A binder for this site has to cover a long stretch of hydrophobic helix surface while accommodating the asparagines and acidic side chains scattered through it, which are costly to bury without a partner. The target was a 14-3-3 protein beta/alpha-like sequence from Deuterostomia, possibly a single domain, and the starting design was a 64-residue minibinder that met it with two helices.

Target: MKGDYYRYLAEVASESSKDDTKTKSQHAYQTAFQLSEQHLPSTHPIRLGLALNFSVFFYEIVNNPSEACTLAKKAFDDAIAELDSLKEDSYKDSTLIMQLLRDNLTLWTSDGNDDDDQVDAD

Starting binder: MSEEEKEKILRVKIKQLIIINSILLKYRDKGDDDEDDEVAELIDILLEAIAEIIIEILKIIKKN

The predicted pose of the binder on its target:
């Protein structure tokens, strides 16, 4: 699997821009995100990692900052609301990804015209 | 934003994705049950997506 994965990376890199590739990636993310919501708590590192990756995809690849921020904020807020579901063997991974989500949100929302962020005003 | 600052931000995003990849591999090995097949599928989807996003970000940087 790992070797085939690396070969896949090389094949994607050798093909110049493909709209089909972006559409395929978005569908895969959508499916994975829906499954993670059905099967994993909002604090699970896999669900949080999905949200982070999907938000970066929207921001950097799709060029849709609004959707990226919406997705990242929802994932962070949901995880905050369910901190009781953190497990001892994964809480460091979960909180790390939550920090990354928050860091991205801070960067992405300050890039606009938010001059003074009243944290709860959102 | 300067071109140099944009590249630094993009490289931070790549580091984030690599961190997620390492976490996914850890959780991939935990499951042995039928219910873990769905988690394994999620992990495989994430691993593919991470690769594609990193490659696209590297194209934006133009510096591979």
């Amino acid at each position: 699997m790992k070797g085939d994965y690396y070969r896949y990376l090389a094949e994607v890199a050798s093909e110049s821009s493909k709209d089909d590739t972006k559409t395929k990636s978005q569908h895969a993310y959508q499916t994975a995100f829906q499954l993670s919501e059905q099967h994993l708590p909002s604090t699970h590192p896999i669900r949080l990692g999905l949200a982070l990756n999907f938000s970066v995809f929207f921001y950097e690849i799709v060029n849709n900052p609004s959707e990226a921020c919406t997705l990242a904020k929802k994932a962070f807020d949901d995880a905050i609301a369910e901190l009781d579901s953190l497990k001892e063997d994964s809480y460091k991974d979960s909180t790390l990804i939550m920090q990354l989500l928050r860091d991205n949100l801070t960067l992405w929302t300050s890039d606009g015209n938010d001059d003074d962020d009243q944290v709860d005003a959102d | 934003m300067s071109e140099e600052e944009k590249e630094k931000i993009l490289r931070v995003k790549i580091k984030q994705l690599i961190i997620i990849n390492s976490i996914l591999l850890k959780y991939r090995d935990k499951g042995d049950d039928d219910e873990d097949d769905e988690v394994a599928e999620l992990i495989d989807i994430l691993l593919e997506a991470i690769a594609e996003i990193i490659i696209e970000i590297l194209k934006i940087i133009k510096k591979n």

All structures and changes in binding here were computed, not measured. Each variant was made from the incumbent, meaning the best design so far, and compared with it. Edited residues are always the binder's.

The first variant was D44W/A51Y, on helix 2, where D44 grazed target M1 and A51 sat against target Y5 and L9. It was predicted to bind worse. No reliable pose emerged, so I can only suspect that at least one of the large rings lacked room.

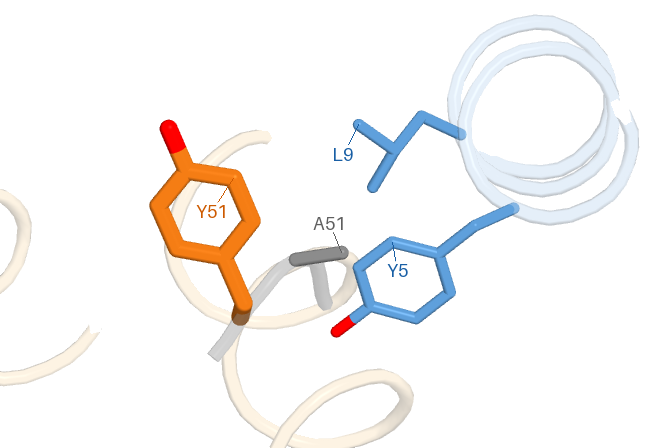
A51Y laid onto the earlier pose near target Y5 and L9, with the old side chain gray, the new one orange and target residues blue. Throughout, dashed lines are the polar contacts of just the one model drawn; only those that persist from model to model count as bonds in the text.

I20R changed a helix 1 residue that nestled against target G49, L52 and I97. This edit was expected to weaken the complex. The variant could not be placed with confidence, but a long, charged side chain probably suited that nonpolar patch poorly, since it would have to shed water with little in return.

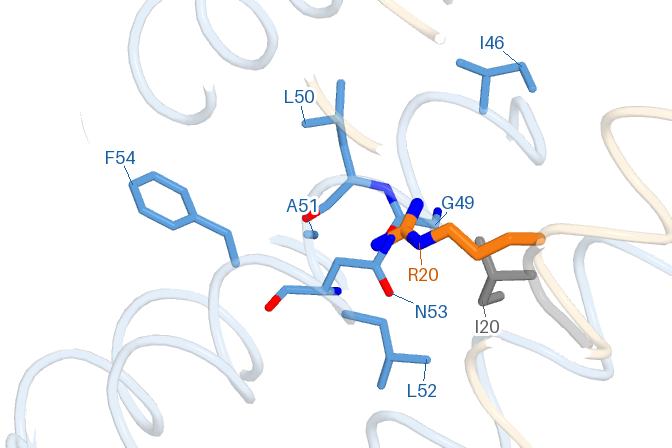
I20R laid onto the earlier pose, among target residues including G49, L52 and N53.

In K26R/I55D, the old lysine on helix 1 formed a salt bridge with target D93, and the isoleucine on helix 2 lay against target L9, V12 and A13. The computed effect on binding was roughly neutral, and the starting design stayed. R26 kept the bridge, while D55 had no steady contact. Apparently either positive residue could serve, and the packing at position 55 mattered little.

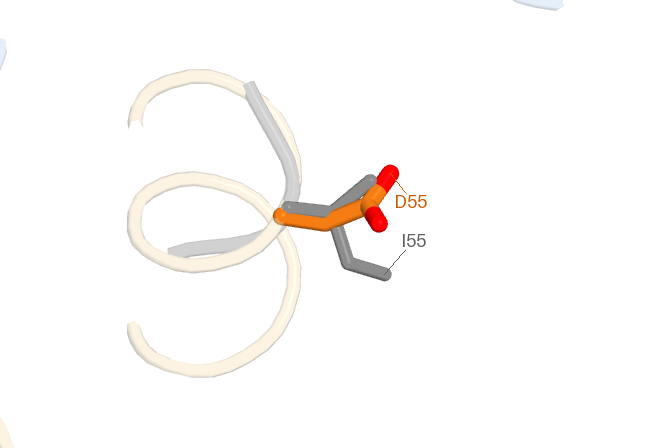
I55D, with the old binder laid onto the new pose.

E56R reversed the charge of a helix 2 residue resting on target I61. The variant was predicted to bind better and became the incumbent. R56 still touched I61, and binder K13 gained a salt bridge with target E60. That bridge may have helped, but R56 also came close to the like charge of target K22, so local charge pairing did not explain the gain.

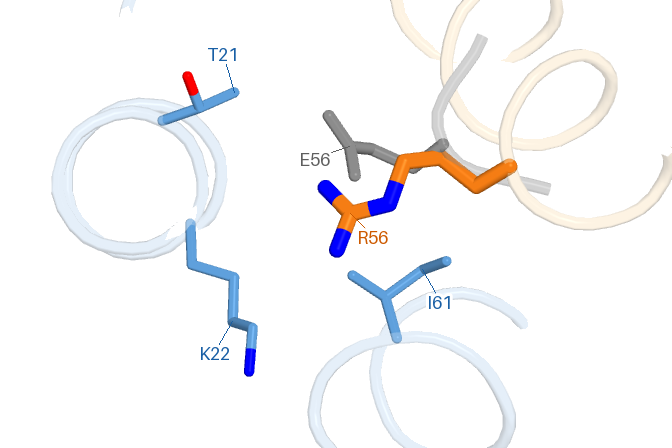
E56R beside target T21, K22 and I61.

L42I/L46F/I50L reshaped three hydrophobic residues on helix 2. L42 had touched target A32, L35 and S36, L46 had covered target G49, L50 and N53, and I50 had also met N53. The edits were expected to leave the complex about as stable, and were not kept. F46 added target Y29, but I42 lost target A32 and binder L50 made only glancing contact, so gains and losses may have cancelled.

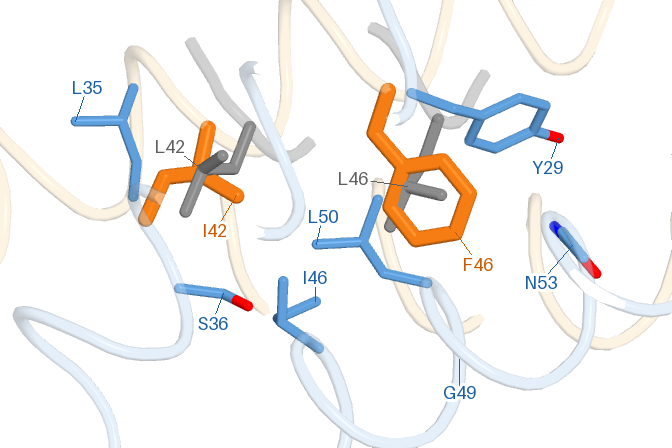
L42I and L46F with target Y29, L35, S36, G49, L50 and N53.

Next came Q16F/K30R/E38N. On helix 1, Q16 lay against target L100 and hydrogen-bonded to target N104, while K30 brushed target D89. On helix 2, E38 packed against and hydrogen-bonded to target H39. The predicted effect was unfavorable, and there was no dependable pose. Phenylalanine cannot replace glutamine's hydrogen bond, which is a plausible cause, though the three edits were not separated.

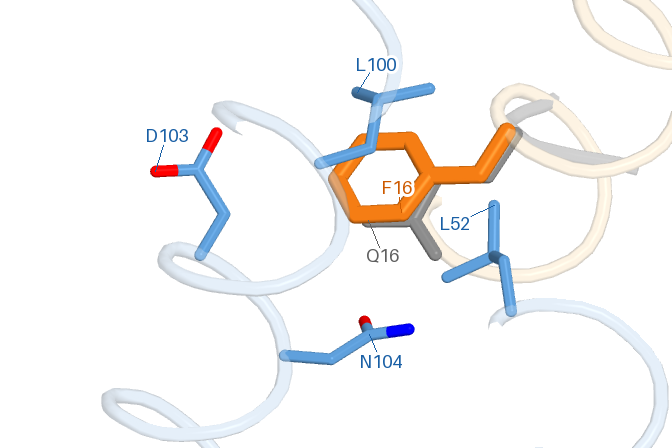
Q16F near target L52, L100, D103 and N104.

V39K/A49V altered helix 2, where V39 barely reached target L40 and A49 touched target Y29. This variant bound worse in the prediction. K39 lay against target I46, and V49 stayed on Y29. A charge beside a hydrophobic residue could have been costly, as could exchanging helix-friendly alanine for beta-branched valine with no new partner.

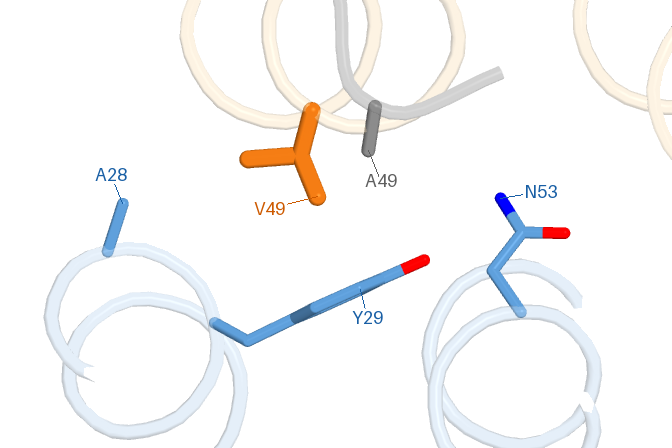
A49V alongside target A28, Y29 and N53.

I23Y put an aromatic ring on helix 1, where isoleucine had fitted against target D93 and I97. It was expected to weaken the complex greatly. Without a trustworthy pose the reason is uncertain, but the space may have been too tight for tyrosine.

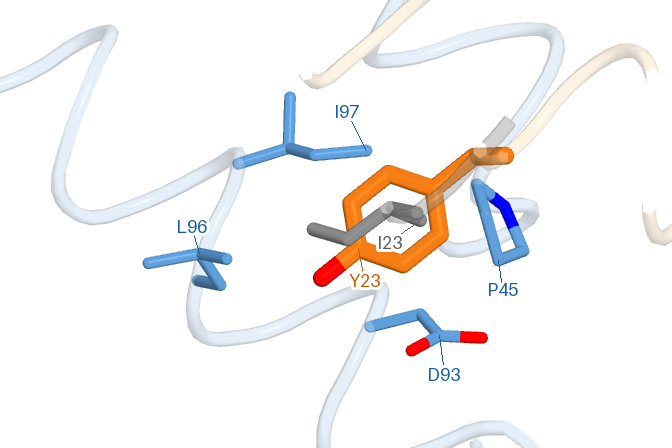
I23Y with target P45, D93, L96 and I97.

One turn along, Y27N replaced a tyrosine that contacted target P45, I46, S90 and D93 and hydrogen-bonded to that aspartate. The computed effect was strongly unfavorable, again with no reliable placement. Asparagine can form hydrogen bonds too, but it probably lacked both the reach and the broad packing face of the ring.

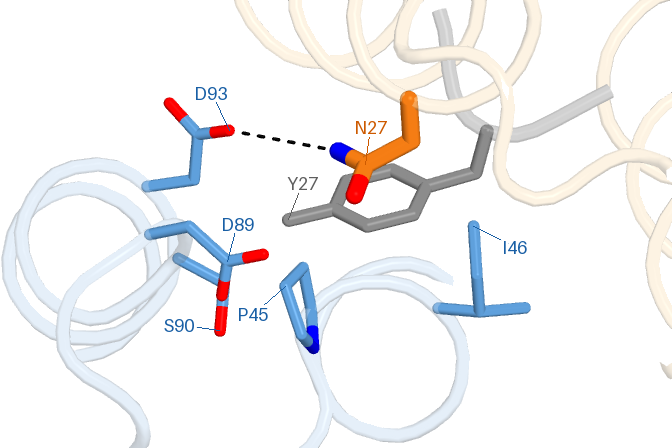
Y27N with target P45, I46, D89, S90 and D93.

V39I added one carbon to the helix 2 valine that skimmed target L40. The variant was predicted to bind about as well, so the incumbent stayed. I39 did pack against L40, but that extra contact seemed to be worth little.

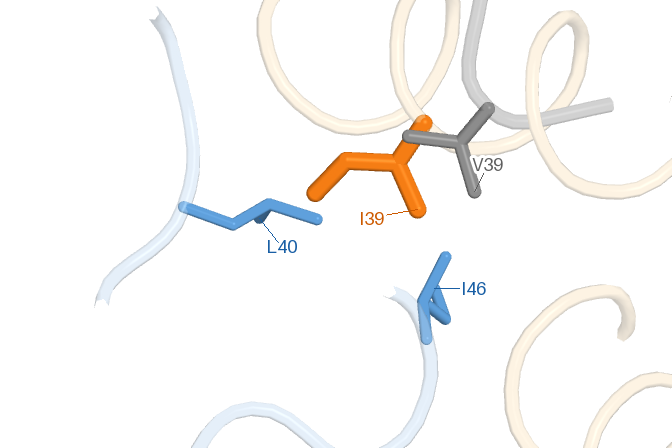
V39I next to target L40 and I46.

A49L enlarged the helix 2 alanine facing target Y29. This edit was expected to strengthen the complex greatly, and it was carried forward with E56R. L49 covered target A28 as well as Y29. Elsewhere, binder I53 gained target V56, and binder L42 traded target L35 for I46. Leucine reaches farther than valine and suits a helix better, so it likely filled space that the valine in V39K/A49V could not, although the lysine clouds that comparison.

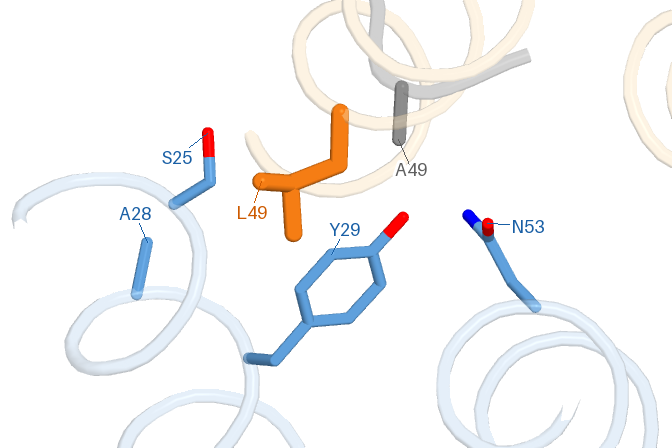
A49L with target S25, A28, Y29 and N53.

E38K/I55F/R56F changed three sites on helix 2. In the incumbent, E38 touched target H39, I55 no longer had a steady partner, and R56 lay along target K22 and I61. The modelled effect on binding was strongly unfavorable. K38 kept H39, F55 found no stable contact, and F56 kept only I61. Binder L42 and I53 lost their recently gained contacts, though others appeared. Shifted packing and a poorly buried ring might have contributed, but no single edit could be blamed.

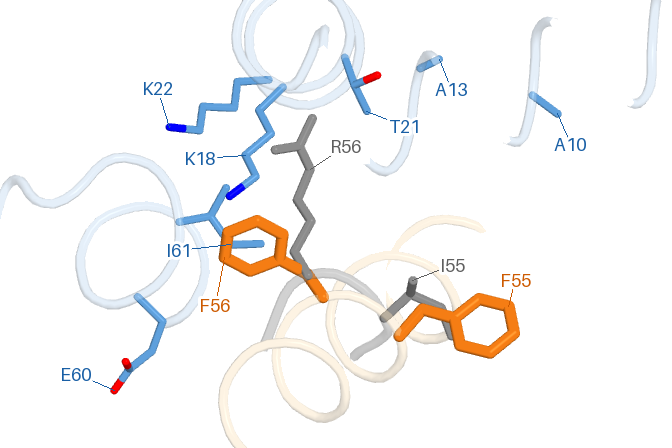
R56F and I55F with target residues including A13, K22, E60 and I61.

E38P/E52Y replaced two helix 2 glutamates, the first touching target H39 and the second hydrogen-bonded to target S25. The variant was predicted to bind worse. P38 still met H39, while Y52 packed against target T21, S25 and F57 without the hydrogen bond. The added surface may not have repaid that loss, or proline may have disturbed the helix.

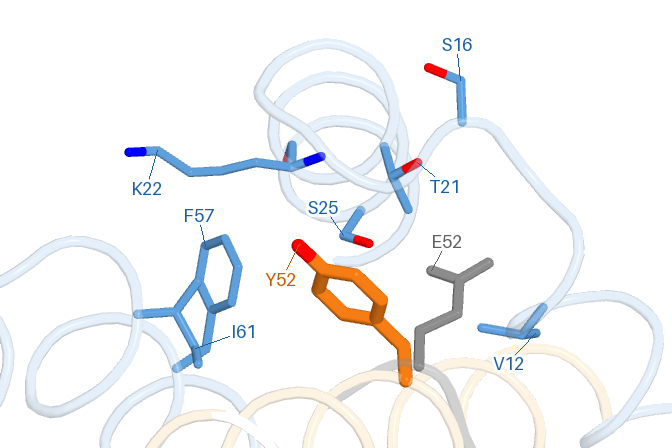
E52Y among target residues including T21, S25 and F57.

K6R/I50S involved two lightly engaged residues: K6 on helix 1 had no steady contact, and I50 on helix 2 by then only grazed target N53. The pair was expected to weaken the complex. R6 brushed target E60, S50 brushed target Y29 and N53, and binder I53 exchanged target V56 for N53. These small shifts offered no clear explanation.

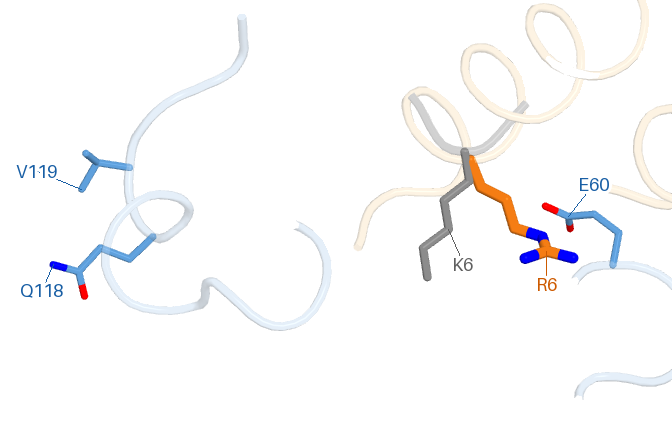
K6R near target E60, Q118 and V119.

In N21K/E38I/I53L, N21 on helix 1 had no regular partner, while on helix 2 E38 touched target H39 and I53 sat against target V56, F57 and I61. The predicted effect was favorable, and all three edits entered the incumbent. K21 remained free, I38 and L53 kept the same partners, and binder Y27 regained packing against target D93. A better hydrophobic fit was possible, but the contacts did not reveal which edit helped.

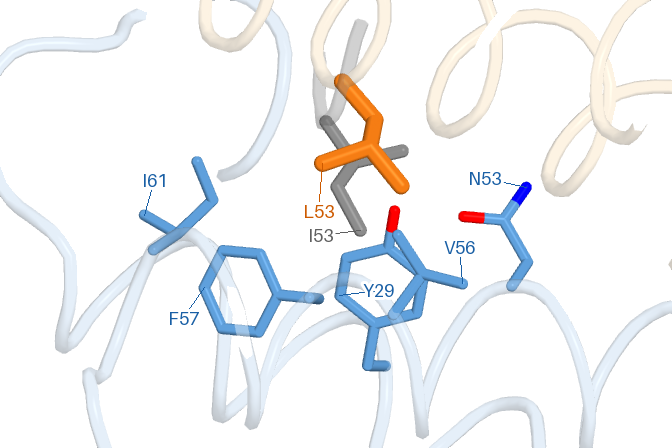
I53L with target Y29, N53, V56, F57 and I61.

I50S was then tried alone, with the isoleucine still just reaching target N53. The variant was predicted to bind about as well and was not kept. S50 hydrogen-bonded to N53, and binder L46 picked up target G49. A polar residue thus seemed acceptable here. That cast some suspicion on K6R in the earlier pair, although the incumbent had changed in between.

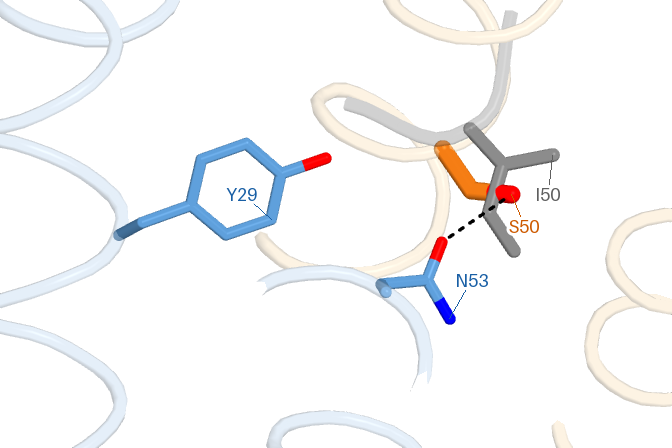
I50S beside target Y29 and N53.

K13L/I50N removed a helix 1 lysine that packed against target V56 and W108 and formed a salt bridge with target E60, along with the isoleucine grazing target N53. Together the edits were expected to strengthen the complex, and both were kept. L13 lay against V56 and E60, N50 hydrogen-bonded to N53, and binder L49 gained target S25. Leucine may have been cheaper to bury than lysine, and the paired amides may have helped. Neither edit was isolated, and serine had bonded to N53 without a clear benefit.

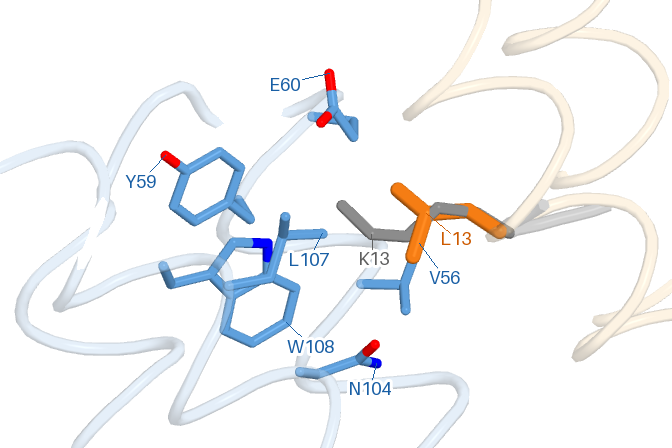
K13L with target residues including V56, E60 and W108.

That variant was the overall best, carrying K13L/N21K/E38I/A49L/I50N/I53L/E56R. It was predicted to bind far better than the start, with a confidently modelled interface.

Final binder: MSEEEKEKILRVLIKQLIIIKSILLKYRDKGDDDEDDIVAELIDILLELNAELIIRILKIIKKN

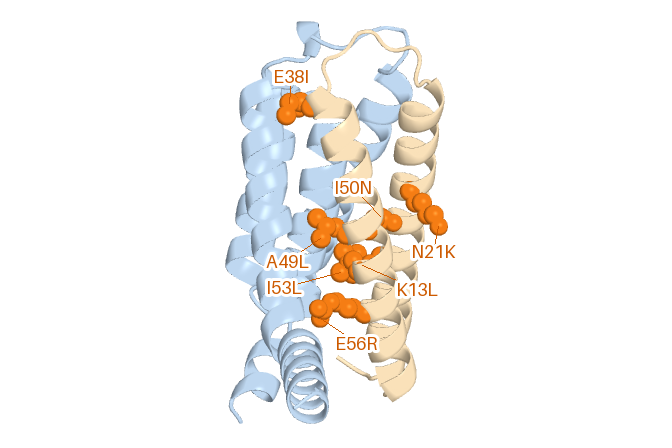
The whole final complex, with the target pale blue, the binder pale orange and side chains that differ from the start as orange spheres.

On binder helix 1, the predictions favored aliphatic side chains at 20 and 23 against the surface around target I97, and tyrosine at 27 for both packing and a hydrogen bond to target D93. Either lysine or arginine at 26 paired with that aspartate. The best design also kept glutamine at 16 opposite target N104 and placed leucine at 13, though the evidence for both came from combined edits.

On helix 2, the clearest predicted preference was leucine at 49, over target A28 and Y29, followed by arginine in place of glutamate at 56. Hydrophobic residues at 42, 46 and 53 supplied further packing, while glutamate at 52 and asparagine at 50 partnered target S25 and N53. The predictions argued against arginine at 20, tyrosine's bulk at 23 and a short polar residue at 27. More tentatively, they disfavored lysine at 39 and aromatic rings that displaced the hydrogen bonds at 16 and 52 or had nothing to pack against.